Engineer: The target is a YjbQ family protein from the TACK group: MKVHSASFAFDTEGEFGIVEITGRVEEAVKDSGVGEGIAVVFAGHATGVIVLNEFDYALLEDLKAFMERLAPESPGYNHPVNADAHLRSMLFTPSRVIPVHDGRLGLGTWQSLYWVEAERRPRRRRVEVTVIGEPVSADKR

The starting minibinder is: GSVDLSSEEIQALAERLARIIRSTPDPFLPGEELQERQRRMNERLAEALEKLARGDEEAAARELREAFREGAELAKAYQELPQ

Predicted starting complex, target first:
């Protein structure tokens, strides 16, 4: 049983900036030497949003419109600053739990991991990846 | 990489991971059976990590390995999902 932790950072443009992170998470899984296990992908931000879905620019435009309709900018929120971003994070969540199988993320063919910036301003964001599981078989190395 | 963690560090990490998993909502997946299997795997992982957080390493390891096997089955099923 082994545990491997990694993290990476990136800048977002704000206003629903999108950052594809599948490759960075796959790299952490590869570096872990775990063959069978799980990867926990987590943003320790109060307004973090990590999506596991198809990475398609037309779909992403629909996602932006959807998030704006669900939690629009408004002076009427009780939380005084960036309430819309907090609500978006609550609905779409800052974490994913993904199987690791055969030394790789167990994603569907059409699934990707990406960050969606819920804040309306640029941010520096950090994602943590923790991989726990059984080591890759020596015969396969 | 493979930095040796103390028992206290492992227990703290296990507690943190269990909290993260329990706060991660069930994913939307096509079909009730696949969605339920994913939910059960996550619950089993969290329970095993809570045992690890209490220092029950042998029971936690057995339960984690079972959850990992379930995850492998899910990973295979996910490869067959349509667009």
């Amino acid at each position: 049983m082994k545990v491997h932790s990694a993290s990476f950072a990136f800048d977002t443009e704000g206003e629903f900036g999108i950052v594809e992170i599948t490759g960075r998470v796959e790299e952490a899984v590869k570096d872990s030497g775990v063959g069978e296990g799980i990867a926990v992908v987590f943003a320790g931000h109060a307004t973090g949003v990590i999506v596991l879905n198809e990475f398609d620019y037309a779909l992403l435009e629909d996602l932006k419109a959807f998030m704006e309709r669900l939690a629009p900018e408004s002076p009427g929120y009780n939380h005084p600053v960036n309430a819309d971003a907090h609500l978006r994070s609550m609905l779409f969540t800052p974490s994913r739990v993904i199987p690791v199988h055969d030394g790789r993320l167990g994603l569907g063919t059409w699934q990707s991991l990406y960050w969606v910036e819920a804040e309306r301003r640029p941010r520096r964001r950090r994602v943590e990846v923790t991989v726990i599981g059984e080591p890759v078989s020596a015969d396969k190395r | 990489g493979s930095v040796d963690l103390s028992s206290e560090e492992i227990q703290a990490l296990a507690e943190r991971l269990a909290r993260i998993i329990r706060s991660t909502p069930d994913p939307f997946l096509p079909g009730e059976e696949l969605q339920e299997r994913q939910r059960r795997m996550n619950e089993r992982l969290a329970e095993a990590l809570e045992k690890l957080a209490r220092g029950d390493e042998e029971a936690a390891a057995r339960e984690l390995r079972e959850a990992f096997r379930e995850g492998a089955e899910l990973a295979k099923a996910y490869q067959e999902l349509p667009q």

How does it sit?

Analyst: Helix 1 lies across target strand residues Val40, Phe42 and Thr130, helix 2 meets target Ile38 and Pro99, and helix 3 runs from target Met1 to the loop around His101. None of the structures or effects here has been tested experimentally; all are computed predictions.

Engineer: With that as the template, our best design so far, how does Leu45Phe + Phe68Met alter the interaction?

Analyst: The predicted interaction is essentially unaltered, so the template stays. Phe45 keeps target Ile38 and adds Gly37, while Met68 gives up the old ring's packing on target Met1, Ile38 and Ile132. Gains and losses may offset each other.

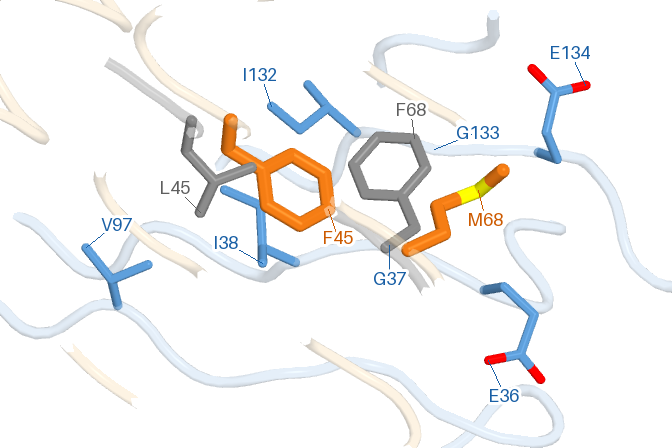
Leu45Phe + Phe68Met near target Gly37, Ile38 and Ile132, with old side chains gray, new ones orange and target residues blue. Dashes in these pictures mark polar contacts in a single prediction; the text counts only contacts that most of the models share.

Engineer: How would you describe the impact of Ile21Ala on binding?

Analyst: Positive, the prediction says, and this becomes the template. Isoleucine rested on target Val40 and Val97, whereas alanine only grazes Val97. Less bulk may let the binder settle differently: its Asp26 gains a salt bridge to target Arg96, Phe28 meets target Phe92, and Gln38 hydrogen-bonds to the target's Val97 backbone.

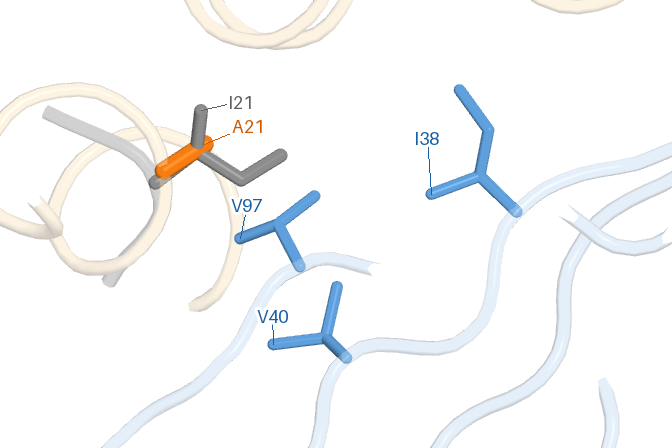
Ile21Ala beside target Ile38, Val40 and Val97.

Engineer: Would Arg16Tyr + Phe28Ile bind less well than the template?

Analyst: Yes, it is predicted to bind far less well. Arg16 paired with target Glu128, and Phe28 lay against target Phe92. Tyrosine cannot supply that positive charge, but the candidate cannot be placed reliably, so the cause is uncertain.

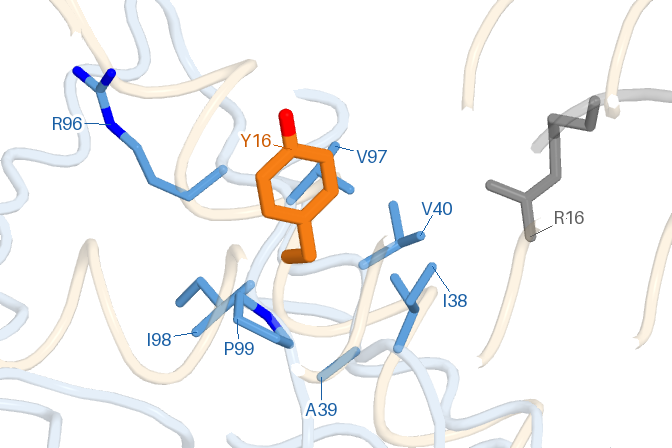
Arg16Tyr laid onto the earlier design's pose, with target Ile38, Val40 and Val97.

Engineer: What does Ala75Phe do to complex formation?

Analyst: It is predicted to leave it much the same, and is not kept. The ring adds target His101 and Leu107 to alanine's partners, Pro99 and Gly106. There seems to be room here, but little reward for filling it.

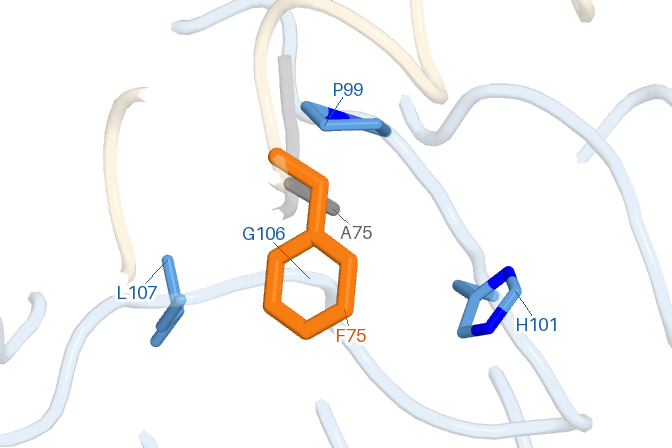
Ala75Phe among target Pro99, His101, Gly106 and Leu107.

Engineer: How does Met41Phe alter the interaction?

Analyst: The modelled interaction is greatly diminished. Methionine spans target Ile38, Val97 and Pro99. Phenylalanine misses Val97, as do binder Thr24 and Gln38 now, suggesting that a rigid ring fits poorly where a flexible chain lay.

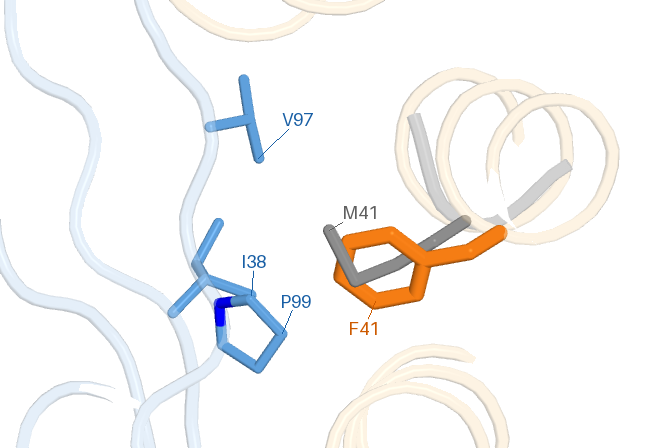
Met41Phe with target Ile38, Val97 and Pro99.

Engineer: What is the impact of Gln79Ile + Gln83Tyr?

Analyst: Negative for predicted binding. Position 79 only skims the target either way. Tyr83 still rests on target Trp110 but lacks glutamine's hydrogen bond to target Glu54, a plausible cost, though neither mutation is isolated.

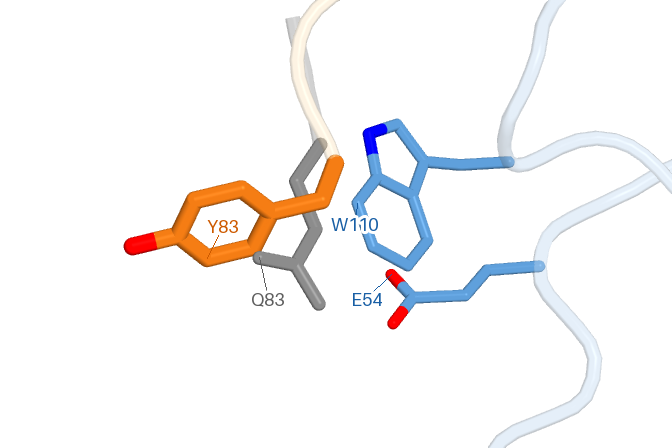
Gln83Tyr beside target Glu54 and Trp110.

Engineer: Would Gln83His bind less well?

Analyst: No, it is expected to bind about as well, and glutamine stays. Histidine preserves both the hydrogen bond to target Glu54 and the packing on Trp110, which supports the idea that this polar link matters.

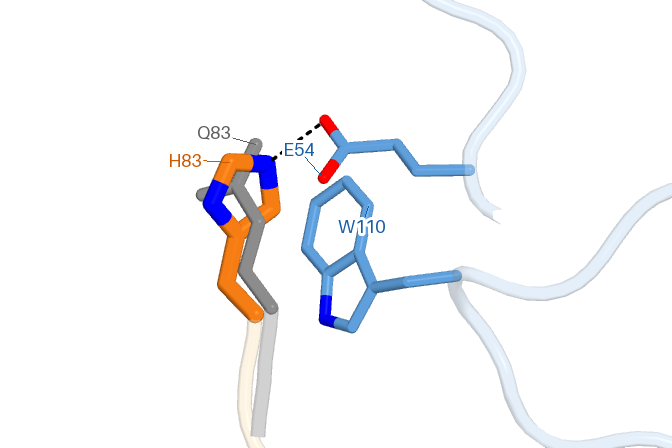
Gln83His beside target Glu54 and Trp110.

Engineer: What happens to complex formation with Met41Val + Ala72His?

Analyst: It is predicted to be strongly disfavoured, and no dependable arrangement emerges. Valine may be too short to span target Ile38, Val97 and Pro99 as methionine did, or histidine may crowd target His101, where alanine sat.

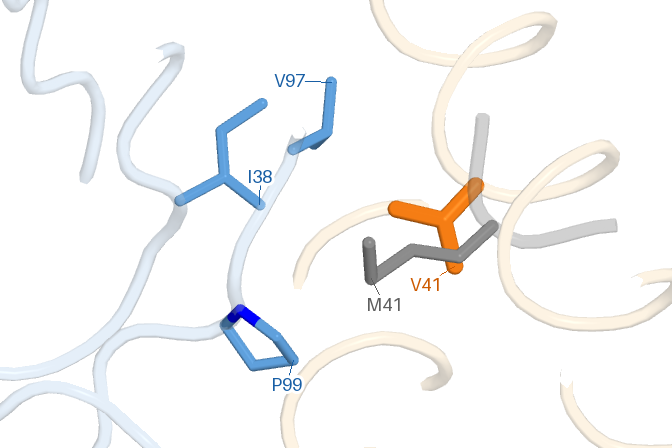
Met41Val with target Ile38, Val97 and Pro99.

Engineer: How does Gly1Tyr + Leu45Trp change the interaction?

Analyst: The computed interaction is about the same, so neither is kept. Position 1 remains peripheral. Trp45 extends beyond target Ile38 to Met1, Gly37 and Ile132, but binder Arg16 loses its salt bridge and Leu17 leaves target Val40 and Thr130, perhaps cancelling the gain.

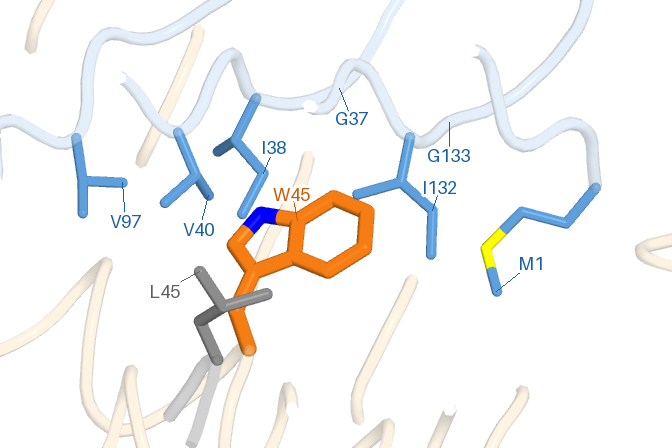
Leu45Trp near target Met1, Gly37, Ile38 and Ile132.

Engineer: How would you describe the impact of Ala21Val + Tyr78Arg?

Analyst: Positive for expected binding, and both enter the template. Valine, smaller than the original isoleucine, restores packing on target Val97. Where tyrosine only brushed the target loop, Arg78 lies against its Leu107 and hydrogen-bonds to its Gly106 backbone, a natural role for a long donor. The contacts of binder Asp26 and Phe28 go. Either mutation could account for the gain.

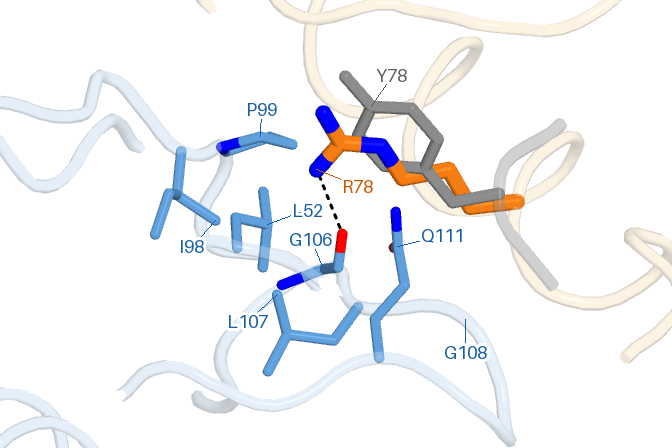
Tyr78Arg near target Pro99, Gly106 and Leu107.

Engineer: Would Met41Phe bind less well than this new template?

Analyst: Yes, far less well by prediction. Again the ring keeps target Ile38 and Pro99 but loses Val97, and binder Gln38 loses its hydrogen bond. The repetition suggests that shape matters here as well as hydrophobicity.

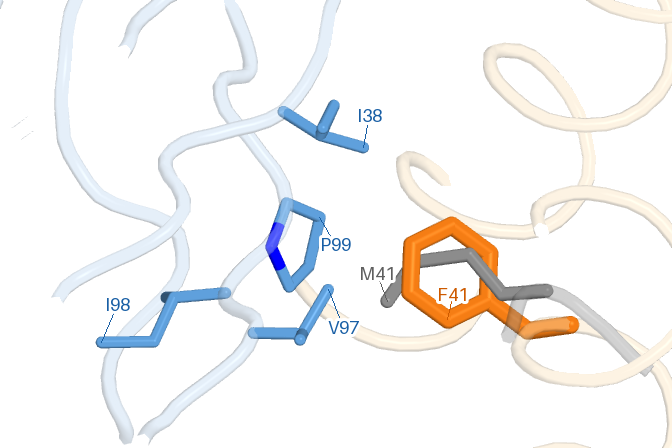
Met41Phe with target Ile38, Val97, Ile98 and Pro99.

Engineer: What does Leu29Gln do to complex formation?

Analyst: It is predicted to have little effect, and leucine stays. This loop residue goes from grazing target Gln111 to having no lasting contact. Binder Gln83 also loses its bond to target Glu54, so that link appears dispensable here.

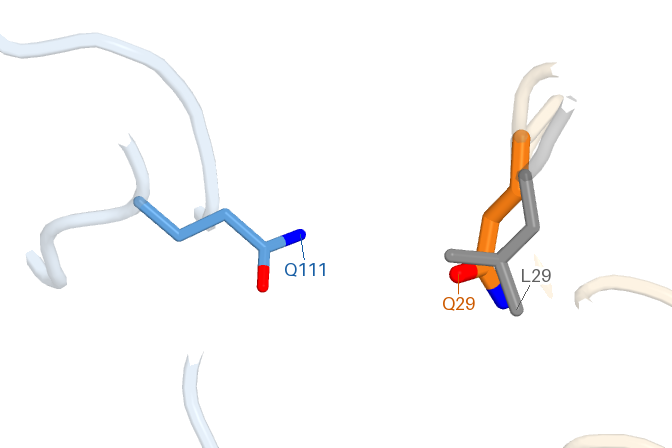
Leu29Gln near target Gln111.

Engineer: How does Thr24Asp + Arg65Gln alter the interaction?

Analyst: The predicted interaction is diminished. Thr24, in a loop, hydrogen-bonds to target Ser95 and nestles against Arg96 and Val97. Aspartate trades all that for a bond to target Thr93. Position 65 hardly reaches target Glu134 either way, so Asp24 is the likelier cause, though it is not isolated.

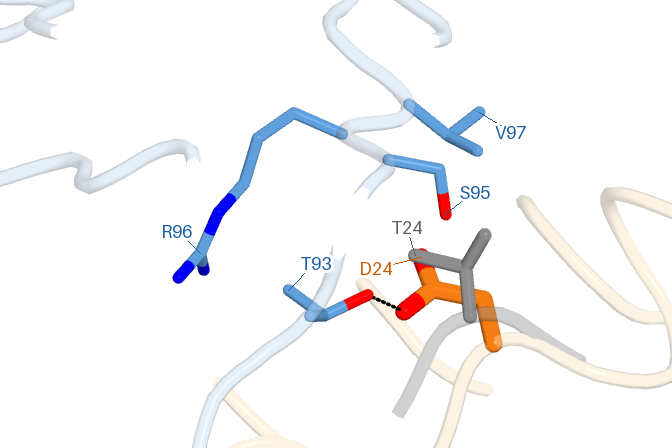
Thr24Asp with target Thr93, Ser95, Arg96 and Val97.

Engineer: What is the impact of Arg16Lys?

Analyst: Negligible for modelled binding, so arginine stays. Lysine keeps the salt bridge from helix 1 to target Glu128, suggesting that either positive side chain serves.

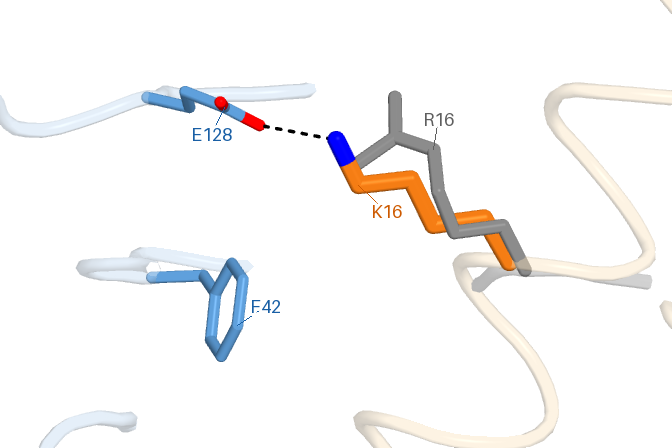
Arg16Lys beside target Phe42 and Glu128.

Engineer: Would Pro25Val + Leu74Tyr bind less well?

Analyst: Yes, it is expected to bind far less well. Val25 exchanges proline's packing on target Thr93 for a backbone hydrogen bond to target Arg96, while Tyr74 stays on target Pro99. Binder Gln38 and Arg78 lose their bonds to the target backbone. A looser loop or a bulkier helix 3 could be responsible.

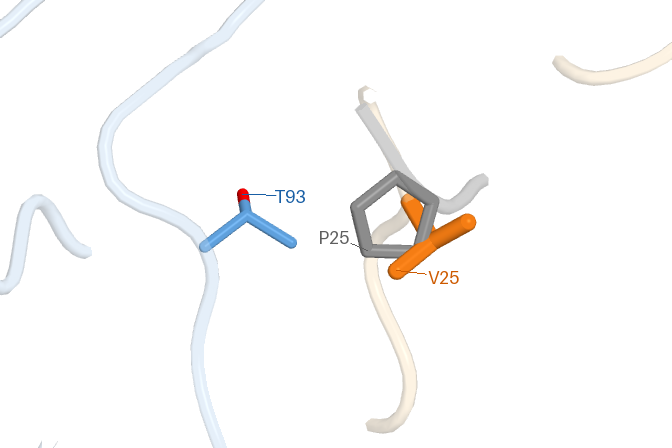
Pro25Val beside target Thr93.

Engineer: What happens to complex formation with Leu49Phe + Leu64Phe?

Analyst: It is predicted to be favoured, and this candidate becomes the template. Phe49 in helix 2 rests on target Ile132, which leucine scarcely reached, and Phe64 in helix 3 retains target Met1 and Ile132. The rings may fill this hydrophobic patch better, though their shares are unknown. Elsewhere, binder Val3 pairs backbones with target Ser5, and binder Asp4 engages target Lys2 and His4.

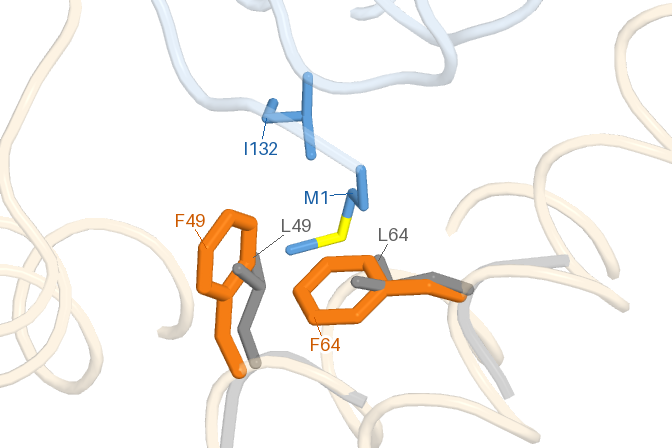
Leu49Phe + Leu64Phe with target Met1 and Ile132.

Engineer: How does Val3Ser + Leu29Gln alter the interaction?

Analyst: The computed interaction is diminished, so the template stays. Ser3 loses the pairing with target Ser5, and its neighbours release target Lys2 and His4. Gln29 again loses a glancing contact, which mattered little on the earlier template. That points to serine, probably because it favours a strand less than valine does.

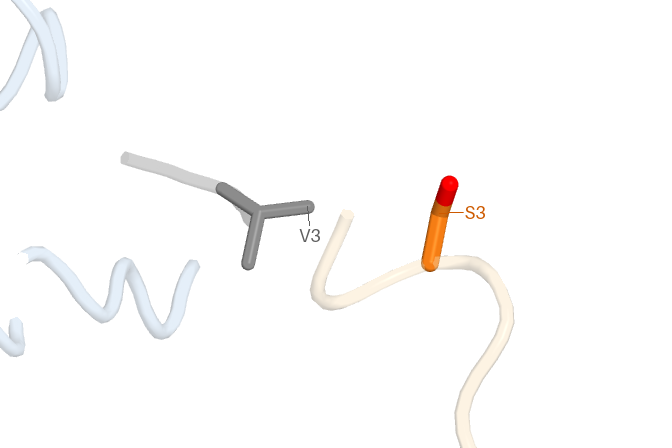
Val3Ser, with the old binder laid onto the new pose and no target residue close enough to draw.

Engineer: Which design is best overall?

Analyst: The one carrying Ile21Val + Leu49Phe + Leu64Phe + Tyr78Arg, predicted to bind far better than the start, with a confidently modelled interface: GSVDLSSEEIQALAERLARIVRSTPDPFLPGEELQERQRRMNERLAEAFEKLARGDEEAAAREFREAFREGAELAKARQELPQ

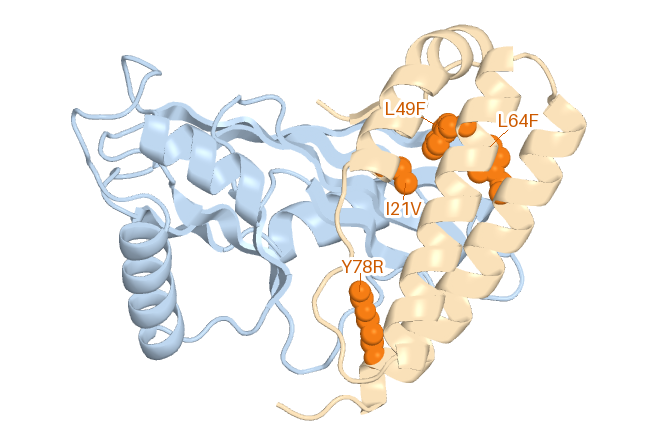
The final complex, with the target pale blue, the binder pale orange and side chains that differ from the start as orange spheres.

Engineer: What does this target want from a binder?

Analyst: The predictions favour a fitted hydrophobic centre: flexible methionine at 41 across target Ile38, Val97 and Pro99, a small nonpolar residue at 21, and phenylalanines at 49 and 64 together by target Ile132. Around it they favour a strand-forming residue at 3, a positive charge at 16, threonine at 24, and donors at 38 and 78 that reach the target backbone. Glutamine or histidine suits 83.

They argue most clearly against phenylalanine at 41. Evidence from paired mutations also cautions against serine at 3, tyrosine at 16 or 83, aspartate at 24 and valine at 25 or 41. Extra bulk at 45 or 75 adds contacts without an evident gain in predicted binding.